Minibinder design against a Staphylococcus aureus sensor histidine kinase

Target, a sensor histidine kinase or possibly one domain of it: MHQVKTPITASKLLLEDPDEHVISNVRNEVLQIDNYTNLALNYLKLMNQKTYMVFMEVSVDELIRPLIKRYAIQFIHHQTKLHYEKSEAVILTDAKWASIMIEQILNNELKYARGKDVWITFDENTKKLSIRDNGIGI

Starting binder, 77 residues: DDEVLLVIEDQLGPNRRVRIVYERVGGIQVFTIDYIDDDDDPKLSVRVTKGPDESPAEFFIRFLRKLDDFLDEVRAL

The two are predicted to dock like this:
Amino acid sequence: MHQVKTPITASKLLLEDPDEHVISNVRNEVLQIDNYTNLALNYLKLMNQKTYMVFMEVSVDELIRPLIKRYAIQFIHHQTKLHYEKSEAVILTDAKWASIMIEQILNNELKYARGKDVWITFDENTKKLSIRDNGIGI
Amino acid sequence: DDEVLLVIEDQLGPNRRVRIVYERVGGIQVFTIDYIDDDDDPKLSVRVTKGPDESPAEFFIRFLRKLDDFLDEVRAL
């Protein structure tokens, strides 16, 4: 998957025909490169270490909040309103693996939720993490 | 033995959602990815079952690849 190549190409095109928004748009493409690079490094770490999943009690808030913080600038740039309902719940999971999976969903939201709202909620009764946007699938 | 370990739902619109279920079924680790629209039955479904000789990392990476492709595919519908 050449996911890093697209934002590099987009940055080159933006710089060849700049408009009043070029700095902001190039910054967003650089953040996308950073996100994909970090995901690729996480994949390599998993492959090299042959790490077993370690299920332990993980605070849902402690799992989600760092991801929101990491992606905050990109959501603001996309004019996407992020609605996070803080949860005091604890789940049994591997925090590293769950974090990577949620990050993949968030990257997909960034592709498709420009100018929209995104909700992140956790239902303690069903143990369901929900990520919702008000987008109309295209 | 049968235990749902994690459910993540990505709601793409009022009547469109992707449900990811990570569970243990008879001691076997399984990810299920369902695309669900207007009715209750999945329109698209991918099941990723951990093989007995597959490491947990290999299993998870295989699931992540399928999830990425699945999410992009349903967004294009």

The site had two parts. The binder's first strand paired with the target's strand around Leu129 and Ile131, while the binder's helix lay across a largely hydrophobic surface including target Leu46, Trp97, Met101 and Ile105, bordered by the polar Asn108 and Glu109.

All structures and binding effects described here were computed, not measured. Each design was compared with the parent sequence, the best so far, and its changes were kept only if it was predicted to be better.

Design 1. Tryptophan in place of both Val7 and Glu9, leucine in place of Ala57 and isoleucine in place of Arg75 were predicted to impair binding severely. No reliable arrangement of the complex emerged. Val7 and Glu9 had paired with the target's strand, and Arg75 had formed salt bridges with target Glu109 and Asp133, which isoleucine cannot do. The individual effects could not be separated.

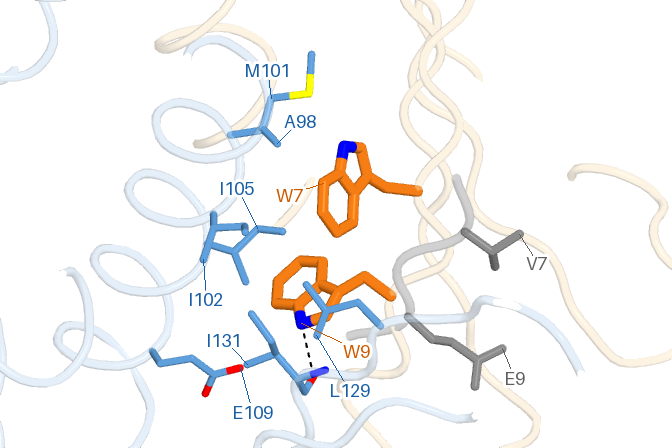
Tryptophan in place of Val7 and Glu9 near target Ile105, Leu129 and Ile131, with old side chains gray, new ones orange and target residues blue. These views use one predicted model apiece and draw its polar contacts as dashes; the discussion ignores those that don't recur across predictions.

Design 2. With tryptophan in place of Glu9, methionine in place of Leu64, phenylalanine in place of Leu71 and lysine in place of Leu77, the design was expected to be a weaker binder. Trp9 kept the strand pairing but lost the salt bridge to target Lys128. Met64 and Phe71 packed as before, while hydrogen bonds from binder positions 64 and 72 to target Gln104 and Asn108 disappeared. These polar losses may have added up.

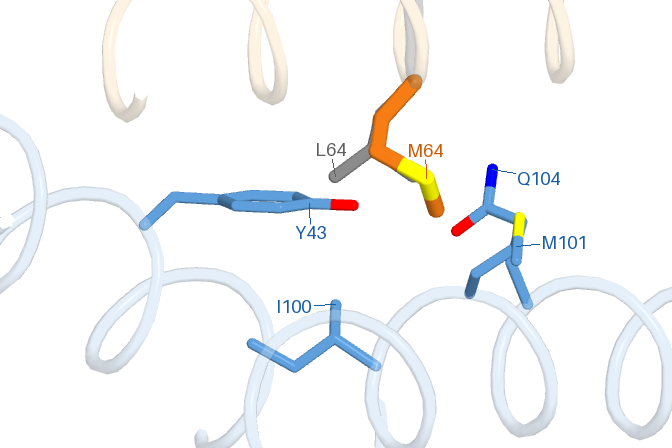
Methionine in place of Leu64, with target Tyr43, Ile100, Met101 and Gln104.

Design 3. Leucine in place of Asp10 and glutamine in place of Asp68 were predicted to improve binding, and both were kept. Asp10 had rested on target Ile105, close to the negative charges of target Glu109 and Asp133. Leucine preserved the packing and probably relieved the repulsion, while Gln68 retained the hydrogen bond to target Gln3. Neither change was tested alone.

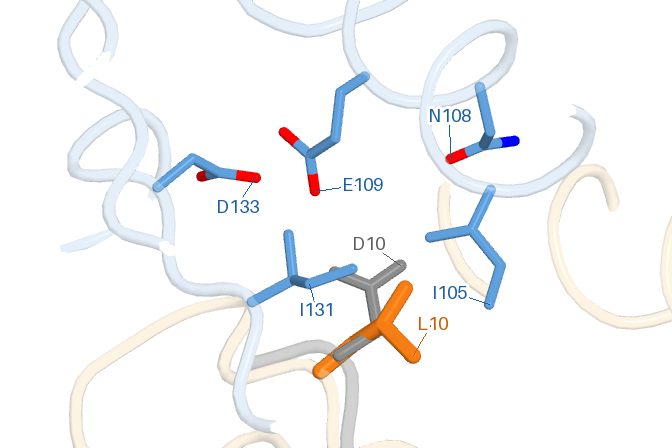
Leucine in place of Asp10, near target Ile105, Glu109 and Asp133.

Design 4. Aspartate in place of Pro56 gave what was expected to be a stronger binder, which became the parent sequence. Proline had only packed against target Thr51, Tyr52 and Trp97. Aspartate retained those contacts and added hydrogen bonds to the backbone of target Thr51 and Met53. Unlike proline, it has a backbone NH and a polar side chain, which likely suited this loop.

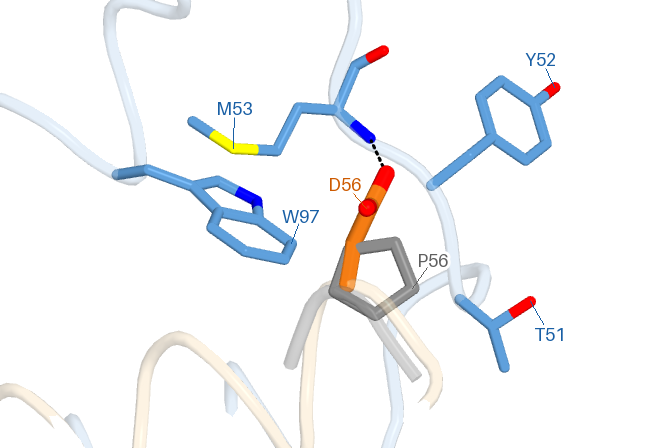
Aspartate in place of Pro56, with target Thr51, Tyr52, Met53 and Trp97.

Design 5. Phenylalanine in place of Leu67, together with isoleucine in place of Asp72, was predicted to impair binding. Phe67 reached target Ile105, which leucine had only grazed. However, Ile72 gave up the salt bridge to target Lys111, and binder Arg75 lost its bridge to target Asp133. The added packing apparently did not compensate.

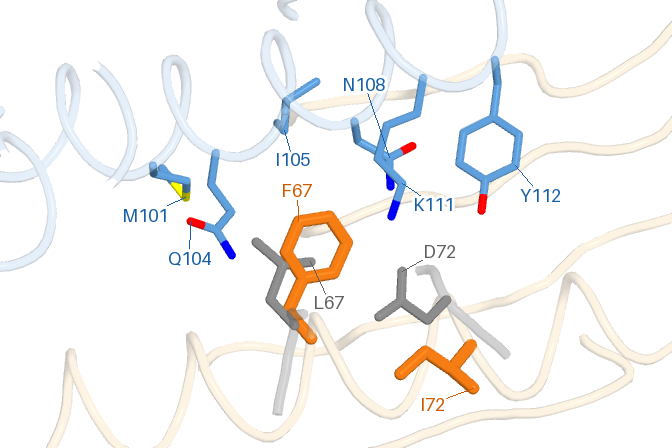
Phenylalanine in place of Leu67 and isoleucine in place of Asp72, near target Ile105 and Lys111.

Design 6. Glutamate in place of Ala57 was expected to make a weaker binder. Both residues touched target Trp97, and binder Phe60 lost contact with target Ile100. The contacts explained little, though an unpaired charge beside a hydrophobic surface may have been costly.

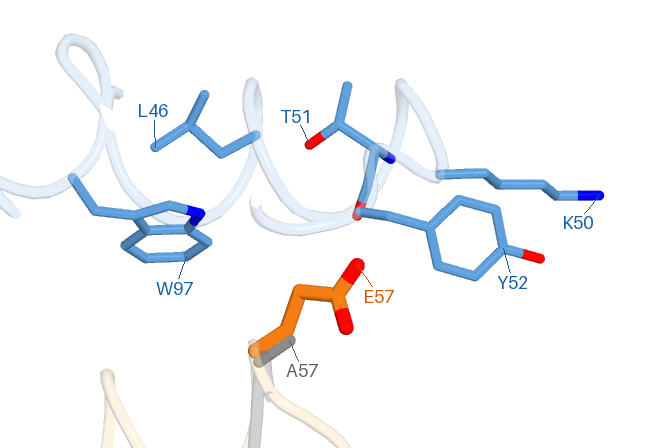
Glutamate in place of Ala57, near target Leu46, Lys50 and Trp97.

Design 7. With tryptophan in place of Ile8 and aspartate in place of Arg16, the prediction was impaired binding. Trp8 still met target Met101 and Leu129 but no longer Ile105, and binder Phe60 came away from target Met101. Position 16 had no lasting target contact either way, so the bulky ring was the likelier, though unproven, cause.

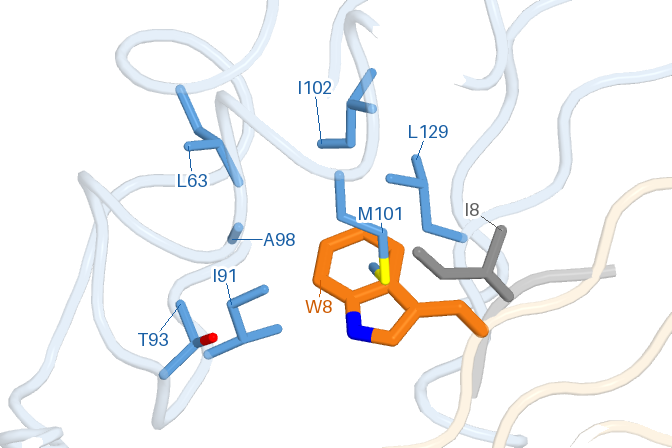
Tryptophan in place of Ile8, among target Ala98, Met101, Ile102 and Leu129.

Design 8. Glutamate in place of Ile8, phenylalanine in place of Asp56, tyrosine in place of Leu64 and asparagine in place of Leu71 produced what was expected to be a far weaker binder. The complex could not be modelled with confidence. Plausible causes included a charge facing hydrophobic target Met101, Ile105 and Leu129, and removal of the Asp56 side chain that had bonded to the target's loop.

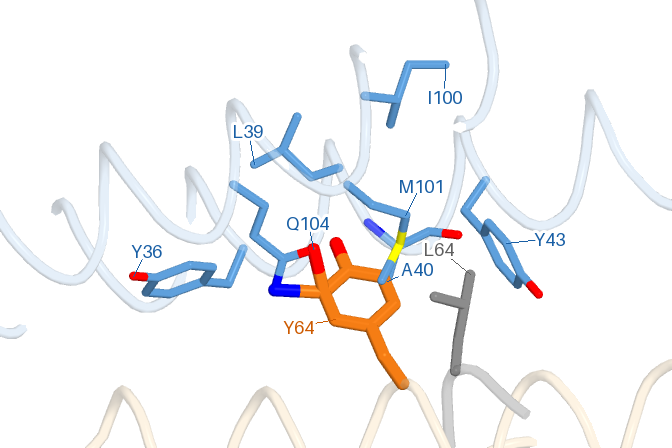
Tyrosine in place of Leu64, near target Tyr43, Ile100, Met101 and Gln104.

Design 9. Histidine in place of Tyr22 was predicted to improve binding and was carried forward. The smaller ring stayed on target Phe55 but left Met53. Elsewhere, binder Val4 and Val7 gained hydrogen bonds to target Lys127, and binder Ile20 met target Ile105. The benefit may therefore have been indirect, through better seating of the binder's sheet.

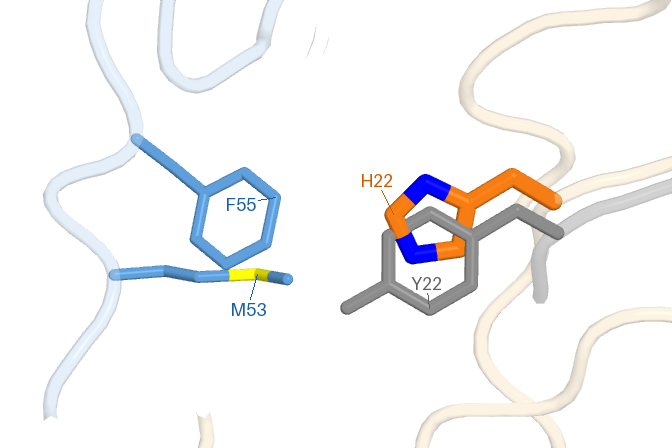
Histidine in place of Tyr22, beside target Met53 and Phe55.

Design 10. Methionine in place of Leu12 left predicted binding essentially unchanged. Each side chain merely brushed target Asp133, suggesting that this position contributed little.

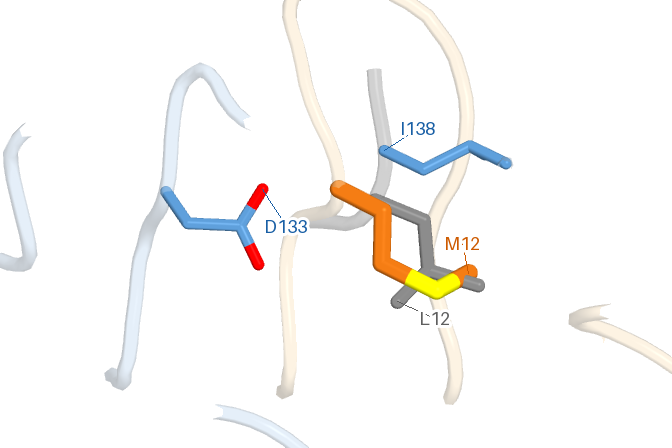
Methionine in place of Leu12, near target Asp133 and Ile138.

Design 11. Phenylalanine in place of Leu5, valine in place of Ile8, glutamine in place of Ala57 and leucine in place of Ile61 yielded what was expected to be a stronger binder, the new parent sequence. Phe5 packed against target Leu92 as well as Phe55, Leu61 added target Tyr43, and Val8 retained only target Ile105. Gln57 lay against target Leu46, Met47 and Trp97 and hydrogen-bonded to the backbone of target Leu46 and Gln49. Its amide can donate to backbone carbonyls, which the glutamate of design 6 could not. Still, the gain belonged to the changes as a group.

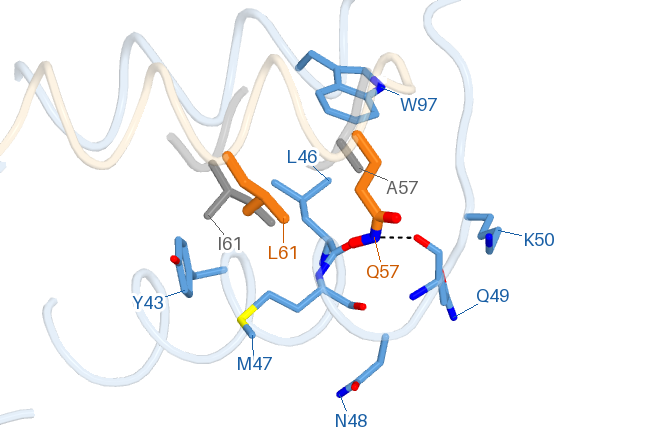
Glutamine in place of Ala57 and leucine in place of Ile61, with target Tyr43, Leu46, Met47, Gln49 and Trp97.

Design 12. Glycine in place of Val4, glutamine in place of Leu6, aspartate in place of Glu9 and phenylalanine in place of Arg75 were predicted to impair binding greatly. Asp9 reproduced glutamate's contacts, but binder positions 3, 4 and 7 lost their bonds to target Lys127. Gln6 put a polar group near hydrophobic target residues. Phe75 packed on target Asn108 and Tyr112 without arginine's hydrogen bond or its salt bridge to target Glu109. Both ends of the interface probably suffered.

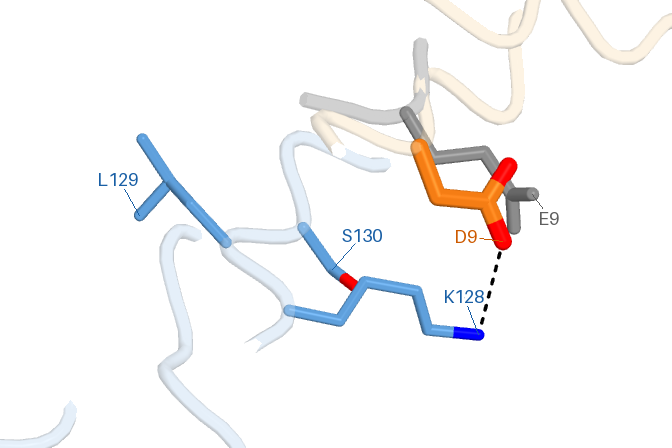
Aspartate in place of Glu9, with target Lys128, Leu129 and Ser130.

Design 13. Proline in place of Glu9 and glycine in place of Leu77 made little difference to predicted binding. Pro9 lost the salt bridge to target Lys128 and, lacking an NH, the backbone bond to target Leu129. Bonds to target Lys127 also went, but new backbone pairing of binder Gln11 and Gly13 with target Asp133 may have offset this. Leu77 had hardly reached the target.

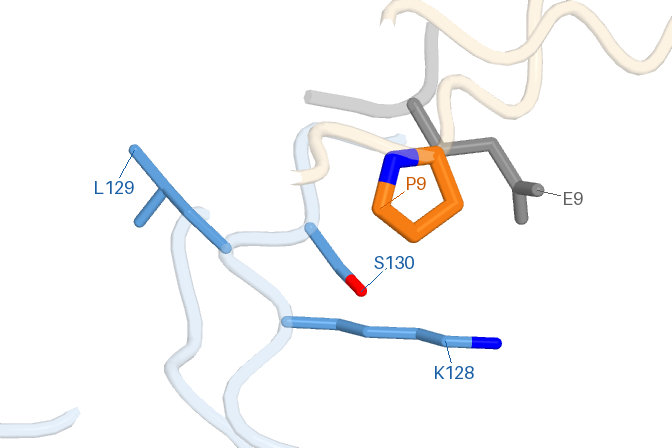
Proline in place of Glu9, against target Lys128, Leu129 and Ser130.

Design 14. With threonine in place of Val7, the design was expected to be neither a stronger nor a weaker binder. Similarly shaped and also suited to strands, threonine kept the backbone bonds to target Lys127 and Leu129 and the packing on Lys128.

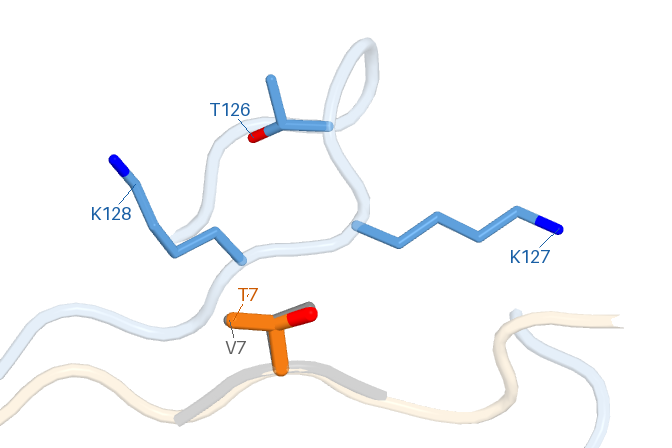
Threonine in place of Val7, beside target Thr126, Lys127 and Lys128.

Design 15. Tyrosine in place of Val8 was predicted to impair binding. It touched target Met101 and Ile102 in addition to Ile105, but binder Leu67 shifted from target Ile105 to Met101. Consistent with design 7, a large ring seemed to crowd this spot despite making more contact.

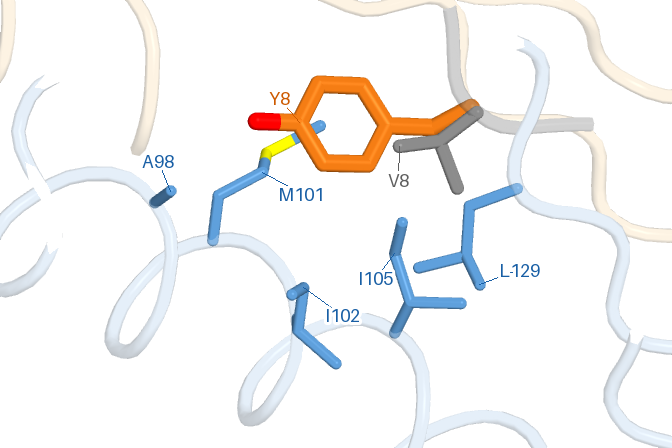
Tyrosine in place of Val8, among target Met101, Ile102, Ile105 and Leu129.

Design 16. Alanine in place of Leu61 had no clear effect on predicted binding. It kept contact with target Tyr43 but lost Leu46 and Met47, so that packing appeared dispensable.

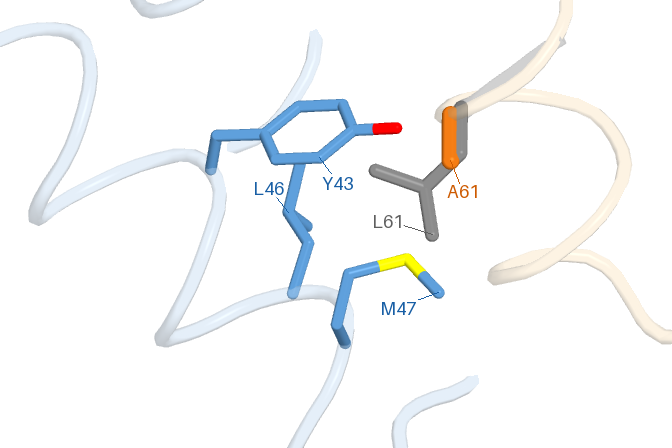
Alanine in place of Leu61, near target Tyr43, Leu46 and Met47.

The best overall was design 11, which also carried the changes from designs 3, 4 and 9. Its interface was modelled with confidence, and it was expected to be a much stronger binder than the starting sequence.

Final binder: DDEVFLVVELQLGPNRRVRIVHERVGGIQVFTIDYIDDDDDPKLSVRVTKGPDESDQEFFLRFLRKLQDFLDEVRAL

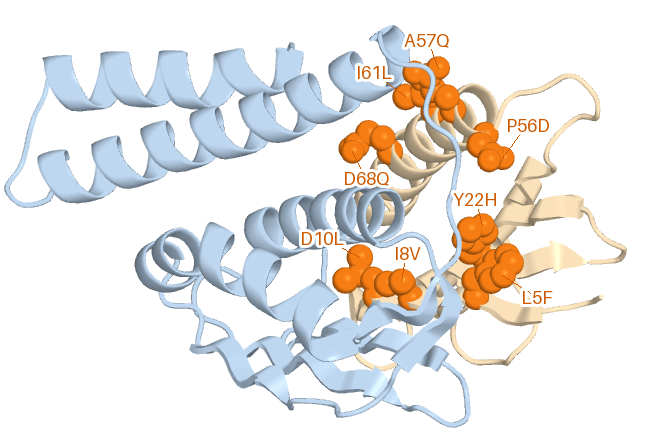
The final complex, with the target pale blue, the binder pale orange and side chains that differ from the start as orange spheres.

The predictions favored a binder strand whose positions 7, 9 and 11 paired with target Lys127 to Ile131, with some freedom of side chain at 7 and 9. Toward target Ile105, they favored a compact aliphatic residue at binder position 8 and leucine over an acid at 10. Binder Phe5 and His22 covered target Phe55. On the binder's helix, Phe60, Phe63, Leu64 and Leu67 covered the hydrophobic patch from target Trp97 to Ile105, while aspartate at 56 and glutamine at 57 supplied hydrogen bonds to the target's backbone. Binder positions 12 and 61 appeared tolerant.

The predictions argued against large aromatic rings at binder position 8 and glutamate at 57. Less certainly, since these changes came only in combination with others, they disfavored a flexible or more polar start to the first strand and hydrophobic replacements for binder Asp72 or Arg75, whose charges complemented target Lys111 and Glu109.